Mutating a nanobody against a Providencia helix-turn-helix protein

The target is a DNA-binding helix-turn-helix protein from Providencia: MKSNIISGQVGAFLRKSRKEKNMTGKQLAKLIGISQQQISRYEMGITSITLEQLDHFLIVLDKRWIDVINYIEKNTESEKRTENKGSMNKYTSWGDYSTKNIINNC

The starting nanobody, numbered sequentially along its chain: QVQLQESGGGLVQAGGSLRLSCVASGRGASNLKRVWFRQAPGKERKFVAAILTGDTILAESVKGRFTISRDNAKNTVHLQMNSLKPEDTAVYYCHSFNKSKRPNYWGKGTQVTVSS

Predicted structure:
């Protein structure tokens, strides 16, 4: 079962960060103090991570909270930009015009 | 509260050895995990080795060449580096942390240069 997009993004960031440090999942599991299975579930975004546990990962991986935020926002903005291109041309013109005319005639 | 001081870096020829030390001072230093990272110019800090209560961890690239040990009486962790290679050239940093506490602590680093 896949969790929400944010859990997936956080998990991807953790996996990327671990690999940048040349750590195996087993080595990270030992440092964190959880099972290798739990590392995998966090990295895949299957298990939602608490803020305290995320902070522990960041300390071990030598990452800052801002690094997580930047990663999530960059990937989320890419998805929003793609969706906005598809829907923006059709949606915004109509609403303002109709509402204004109704209010003024009352 | 915790201060970390690395020492033992220097210039060595390939195949040589160095012994790094990380001395911790301050309250509760003996209860902290100690991790060695290294940073080559223009690169991210990379994991090298860690020592936990009753356990040690080594990066795959250094297994068989490096060993890590602790002297609890002196709150000191040693990294014995044998069969050094040019790719081991980096600033070596000692990192210390407790799961429940920030800030975590870093030493100033010690330069290791391995010439070919």
């Amino acid at each position: 079962m896949k969790s929400n997009i944010i859990s997936g993004q956080v998990g991807a960031f953790l996996r990327k960060s671990r690999k940048e440090k040349n750590m195996t999942g087993k080595q990270l599991a030992k440092l964190i103090g959880i099972s290798q299975q739990q590392i995998s579930r966090y990295e895949m975004g299957i298990t939602s991570i608490t803020l305290e546990q995320l902070d522990h990962f960041l300390i071990v991986l030598d990452k800052r909270w801002i690094d997580v935020i930047n990663y999530i926002e960059k990937n989320t903005e890419s998805e929003k930009r793609t969706e906005n291109k598809g829907s923006m041309n059709k949606y915004t013109s109509w609403g303002d015009y109709s509402t204004k005319n109704i209010i003024n005639n009352c | 509260q915790v201060q970390l001081q690395e020492s033992g870096g220097g210039l060595v020829q390939a195949g040589g050895s160095l012994r790094l030390s990380c001395v911790a001072s301050g309250r509760g230093a003996s209860n902290l995990k100690r991790v060695w990272f290294r940073q080559a110019p223009g690169k991210e800090r990379k994991f090298v080795a860690a020592i936990l209560t009753g356990d040690t961890i080594l990066a795959e690239s250094v297994k068989g060449r490096f060993t890590i040990s602790r002297d609890n009486a002196k709150n000191t962790v040693h990294l014995q580096m044998n069969s050094l290679k040019p790719e081991d050239t980096a600033v070596y940093y000692c990192h210390s942390f407790n799961k429940s506490k920030r800030p975590n602590y870093w030493g100033k680093g010690t330069q290791v240069t391995v010439s070919s």

All structures and outcomes here are computed predictions rather than measurements, so real binding may differ.

Step 1. Q: What happens with A50L in the nanobody's CDR2 loop, plus R102N and N104D in CDR3? A: The trio is predicted to be severely damaging. The model cannot place this variant reliably, so its contacts are unknown. Beforehand, R102 forms a salt bridge with target D55 and joins N104 against target I59, so losing the arginine may contribute.

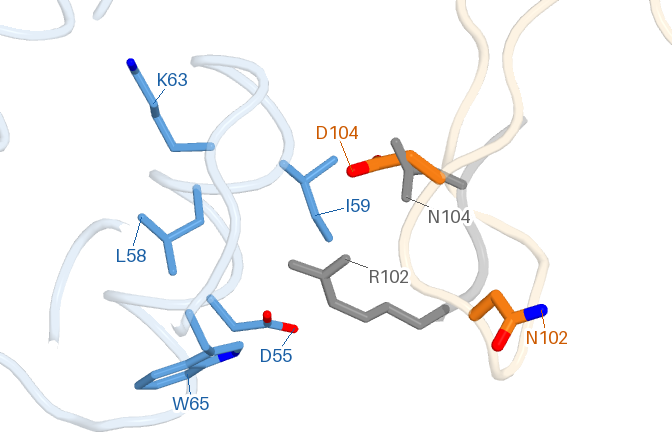
R102N and N104D overlaid on the earlier pose, with old side chains gray, new ones orange, and target D55, L58, I59, K63 and W65 blue. In every panel, a dashed line is a polar contact in that particular model; only those that persist from model to model count as bonds in the text.

Step 2. Q: What does K99L do in CDR3? A: It is expected to help, and joins the baseline. Lysine rests against target H56 alone, whereas leucine also reaches I32 and I59. A nonpolar side chain probably suits this greasy patch better than a charged one. Binder N104 also gains a hydrogen bond to the backbone of target I59.

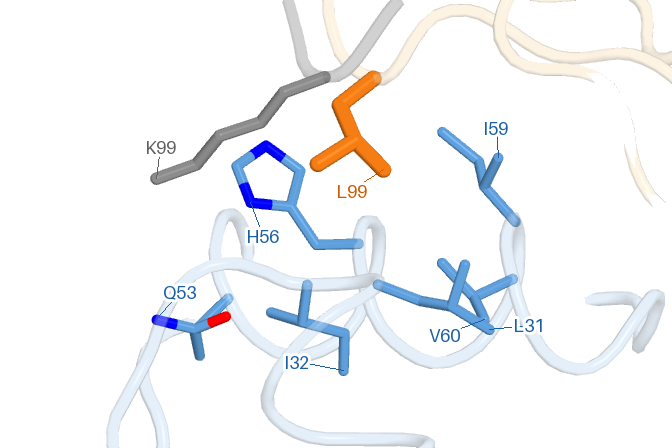
K99L among target L31, I32, Q53, H56, I59 and V60.

Step 3. Q: How about V35I, I57R and N104Q, one in each CDR? A: They are expected to hurt badly. No trustworthy arrangement of the complex emerges. In the baseline, I57 lies against target Q27, K30 and L31, so arginine might be repelled by K30, though its effect is not isolated.

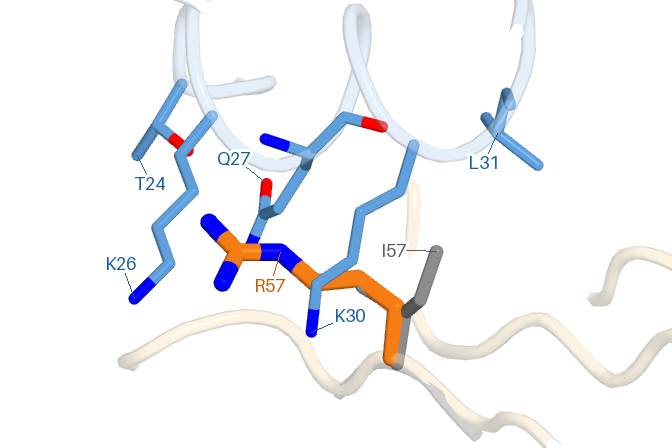
I57R overlaid on the earlier pose, near target Q27, K30 and L31.

Step 4. Q: What comes of L52V in CDR2? A: It is predicted to be tolerated, with no gain, so the baseline stands. Leucine leans on target K30, while the shorter valine only grazes L31. Binder K46 also loses contact with target N22. Neither lost contact seems essential.

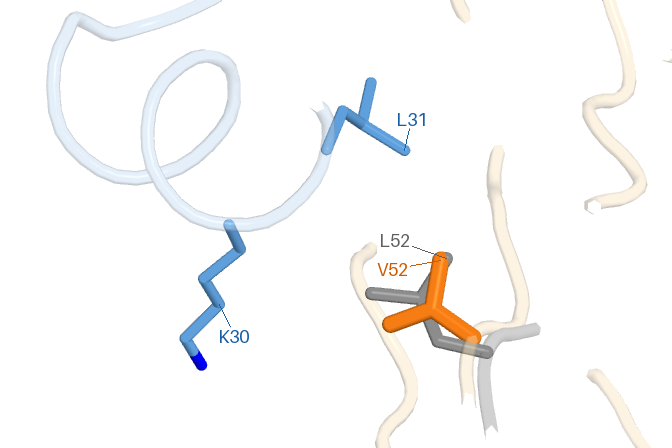
L52V beside target K30 and L31.

Step 5. Q: And I57L in CDR2 with F97I in CDR3? A: This pair is predicted to be advantageous, and both mutations carry forward. L57 keeps the same target neighbours, Q27, K30 and L31. I97 holds target V60 but gives up I59, and binder W106 loses a hydrogen bond to target D62. These contacts do not explain the gain.

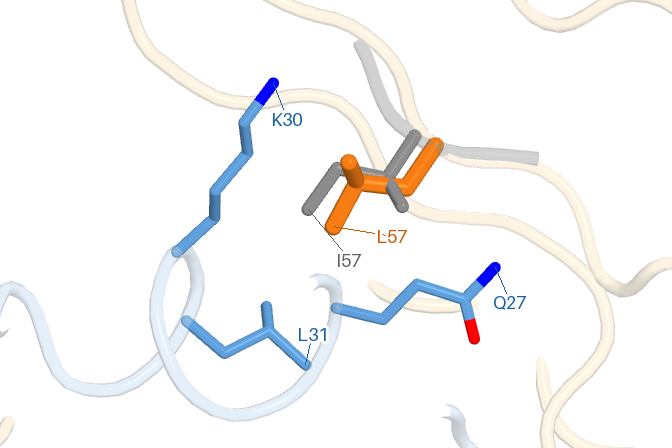
I57L with target Q27, K30 and L31.

Step 6. Q: How does L52V fare on this new baseline? A: Again it is expected to make little difference, and leucine stays. Valine once more trades contact with target K30 for a faint brush with L31.

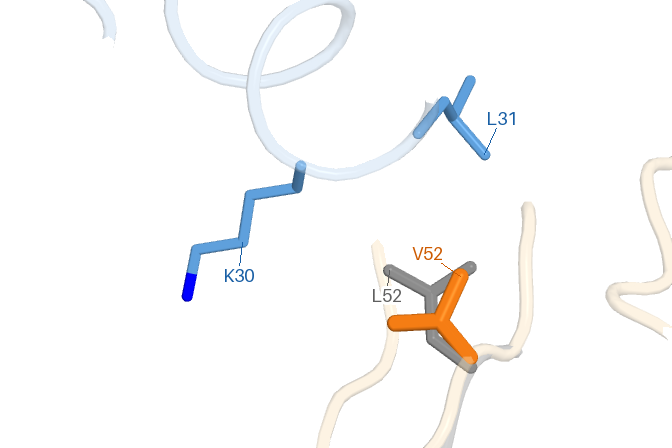
L52V near target K30 and L31.

Step 7. Q: What is the effect of A59V in CDR2? A: The mutation is expected to hurt. Alanine just skims target N22 and Q27, while valine presses against N22. Its branched, nonpolar bulk may sit poorly beside this polar loop residue.

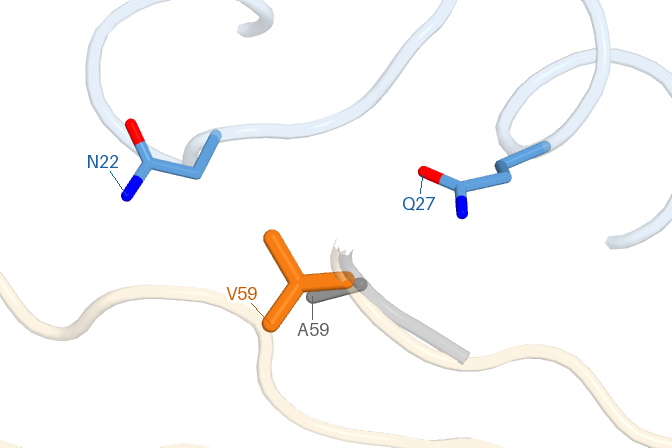
A59V next to target N22 and Q27.

Step 8. Q: What if L58N in CDR2 accompanies N104W in CDR3? A: The result is predicted to be very damaging. Binder position 58 keeps its hydrogen bond to target Q27, which uses the binder's backbone. Tryptophan lies against target I59 and D62, where asparagine hardly reaches I59. The contacts leave the drop unexplained.

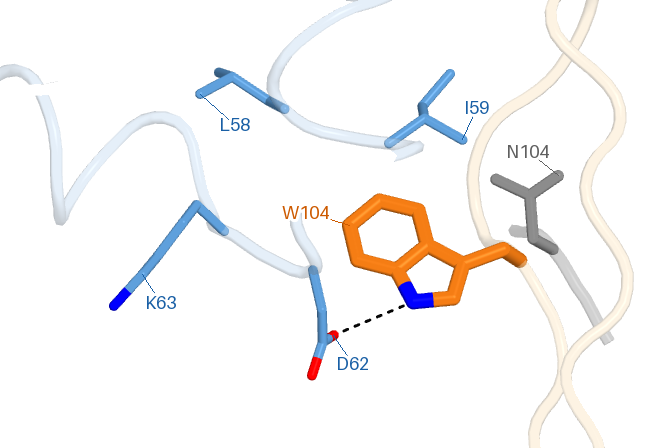
N104W with target L58, I59, D62 and K63.

Step 9. Q: What about G28S and K33S in CDR1, with N104S in CDR3? A: Together they are expected to hurt. K33 donates a hydrogen bond to the backbone of target L31, which the short serine does not reach. That is a plausible cause, since position 28 stays off the target and 104 remains marginal. Binder R102 gains contact with target D55, evidently too little to compensate.

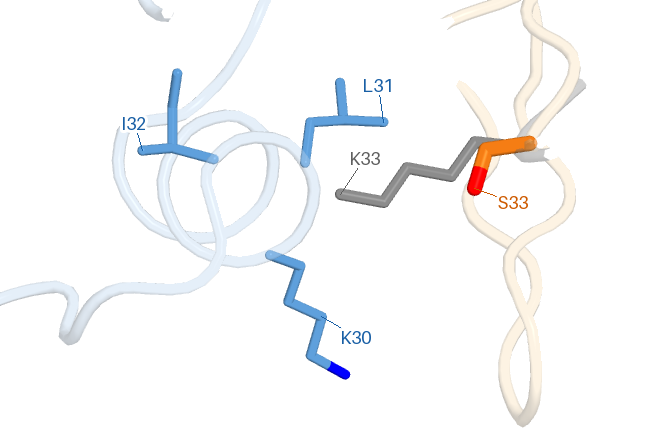
K33S near target K30, L31 and I32.

Step 10. Q: How do L52W and A59G in CDR2 combine with N98T in CDR3? A: They are predicted to be highly damaging. Tryptophan keeps target K30 and adds L31, while positions 59 and 98 remain peripheral. Binder L99, however, loses target I32 and I59, suggesting that the combination disturbs CDR3's fit.

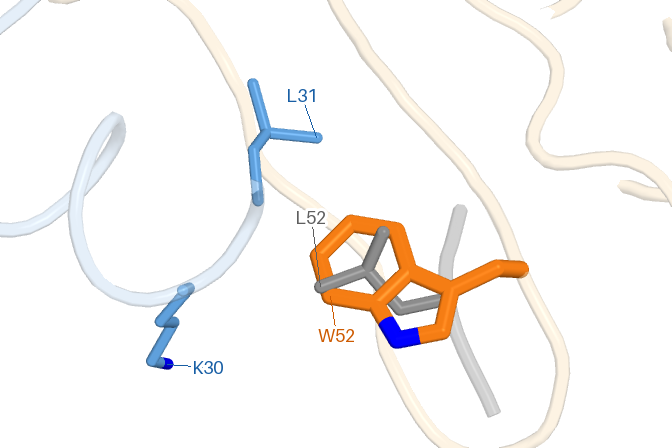
L52W beside target K30 and L31.

Step 11. Q: What follows from L58G in CDR2, with L99V and R102S in CDR3? A: These smaller residues are expected to hurt greatly. Valine retains target H56 but loses I32 and I59. Serine gives up arginine's salt bridge to target D55 and its contact with I59. G58 preserves the backbone bond to target Q27, and binder R45 gains a salt bridge to target D62, so the CDR3 losses are the likelier cause.

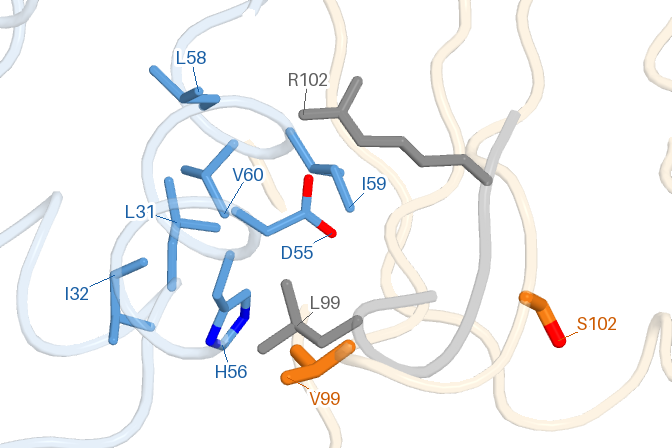
L99V and R102S with target I32, D55, H56, I59 and V60.

Step 12. Q: What do G54T in CDR2 and P103E and N104S in CDR3 bring? A: The set is predicted to be advantageous, and all three enter the baseline. Position 54 still has no lasting contact, E103 now brushes target I59, and S104 does so as lightly as asparagine. The benefit may be indirect, as binder L99 adds target V60 and R102 settles against target D55. No single mutation can take the credit.

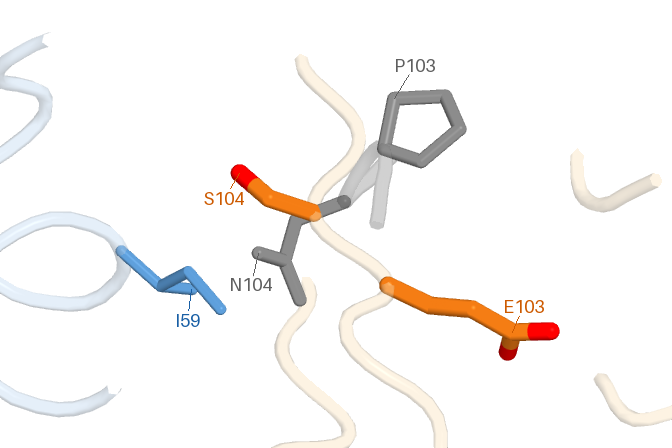
N104S and P103E near target I59.

Step 13. Q: How does the design respond to L52F in CDR2, with L99I and R102K in CDR3? A: This combination is expected to hurt substantially. Phenylalanine adds target L31 to K30, binder D55 gains contact with target K30, and K102 preserves the salt bridge to target D55. Yet positions 99 and 102 both lose target I59, which suggests that shape matters even when chemistry is conserved.

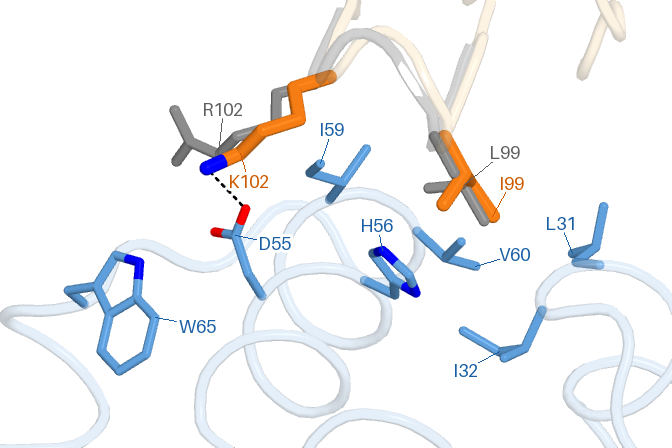
L99I and R102K among target I32, D55, H56, I59 and V60.

Step 14. Q: What does A59T do in CDR2? A: It is predicted to be roughly neutral, so alanine remains. Threonine skims target Q27, as alanine does, and also N22. Its hydroxyl may suit these polar neighbours better than the methyl of the similarly sized valine.

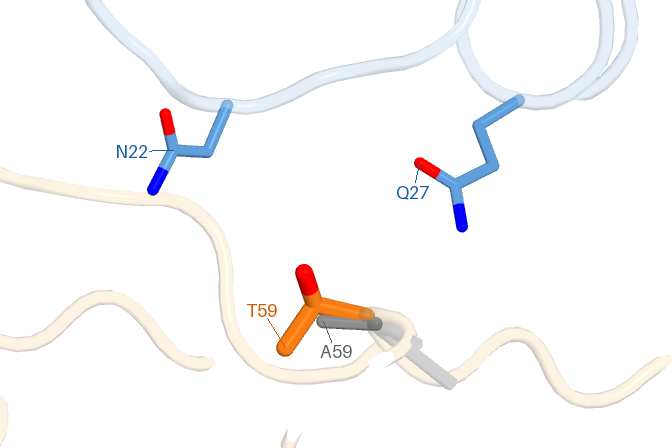
A59T beside target N22 and Q27.

Step 15. Q: And D55Q in the binder's CDR2? A: The swap is predicted to be tolerated but offers no advantage, and is not kept. A salt bridge with target K30 gives way to simple packing, and binder K46 loses target N22. This charge pair appears dispensable.

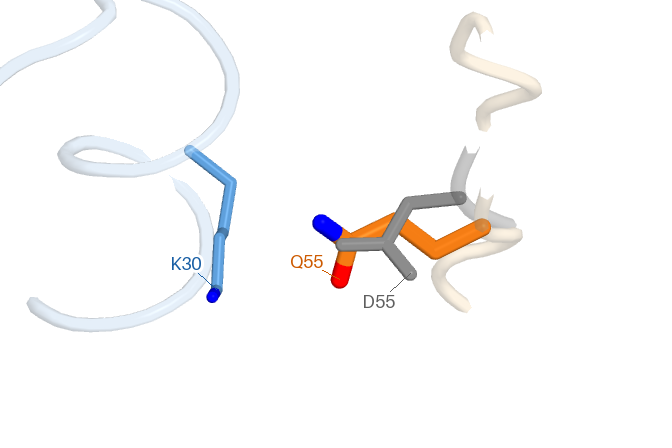
Binder D55Q with target K30.

Step 16. Q: What about L57V in CDR2, with L99A and S104G in CDR3? A: The mutations are predicted to be strongly damaging. Alanine keeps only target H56, losing I32, I59 and V60. Valine drops target L31, glycine leaves I59, and binder K46 parts from target N22. Lost hydrophobic packing is the likely reason.

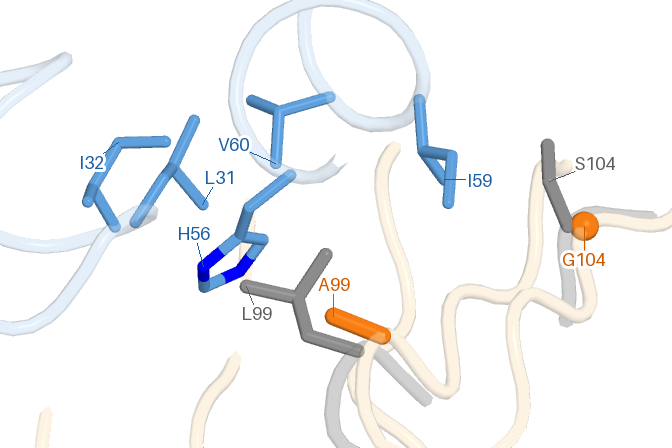
L99A and S104G near target L31, I32, H56, I59 and V60.

Step 17. Q: What does L99E do on its own in CDR3? A: It is expected to hurt severely. Glutamate touches and hydrogen bonds to target H56, but loses leucine's contacts with I32, I59 and V60. Binder R102 also packs less against target D55. One hydrogen bond probably cannot repay the cost of placing a charge on a nonpolar patch.

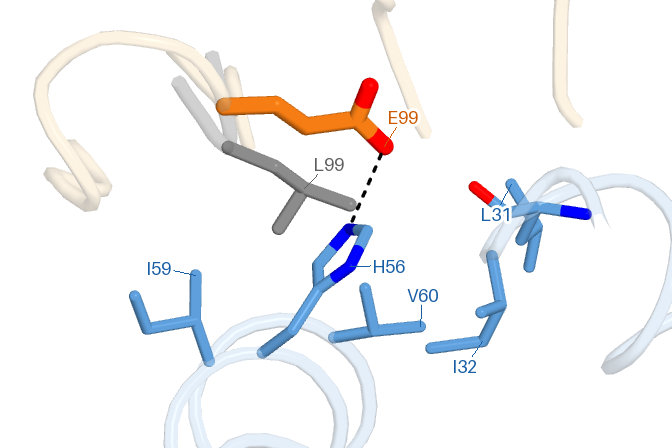
L99E among target L31, I32, H56, I59 and V60.

The best design combines G54T, I57L, F97I, K99L, P103E and N104S. Together they are expected to help greatly relative to the start, and the interface is modelled with confidence.

Final sequence: QVQLQESGGGLVQAGGSLRLSCVASGRGASNLKRVWFRQAPGKERKFVAAILTTDTLLAESVKGRFTISRDNAKNTVHLQMNSLKPEDTAVYYCHSINLSKRESYWGKGTQVTVSS

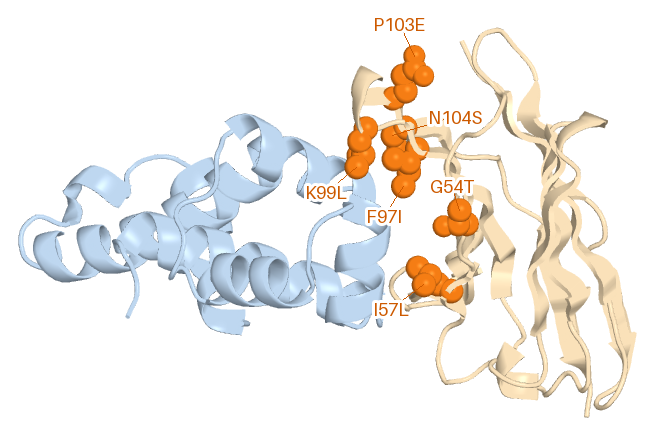
The final complex, with the target pale blue, the binder pale orange and side chains that differ from the start as orange spheres.

Above all, the predictions favor leucine at binder position 99, covering target I32, H56, I59 and V60. Single mutations show it outperforming both lysine and glutamate. Beside it, I97 meets target V60, and R102 pairs with target D55 while lying against I59, although the case for arginine rests on combined mutations.

Along the target helix bearing Q27, K30 and L31, the favored design uses a hydrophobic L57, a backbone hydrogen bond from L58 and the long reach of K33. Binder framework residues F37, K46 and F47 gather around target K21, and W106 meets target D62, but none of these is varied. There is some freedom in CDR2, which accepts valine at 52, glutamine at 55 and threonine at 59.

The predictions argue against a charge at binder position 99 and valine at 59. Less certainly, because other mutations accompany them, they also disfavor shrinking or reshaping L99, replacing R102, K33 or L58, and putting large aromatic side chains at 52 or 104.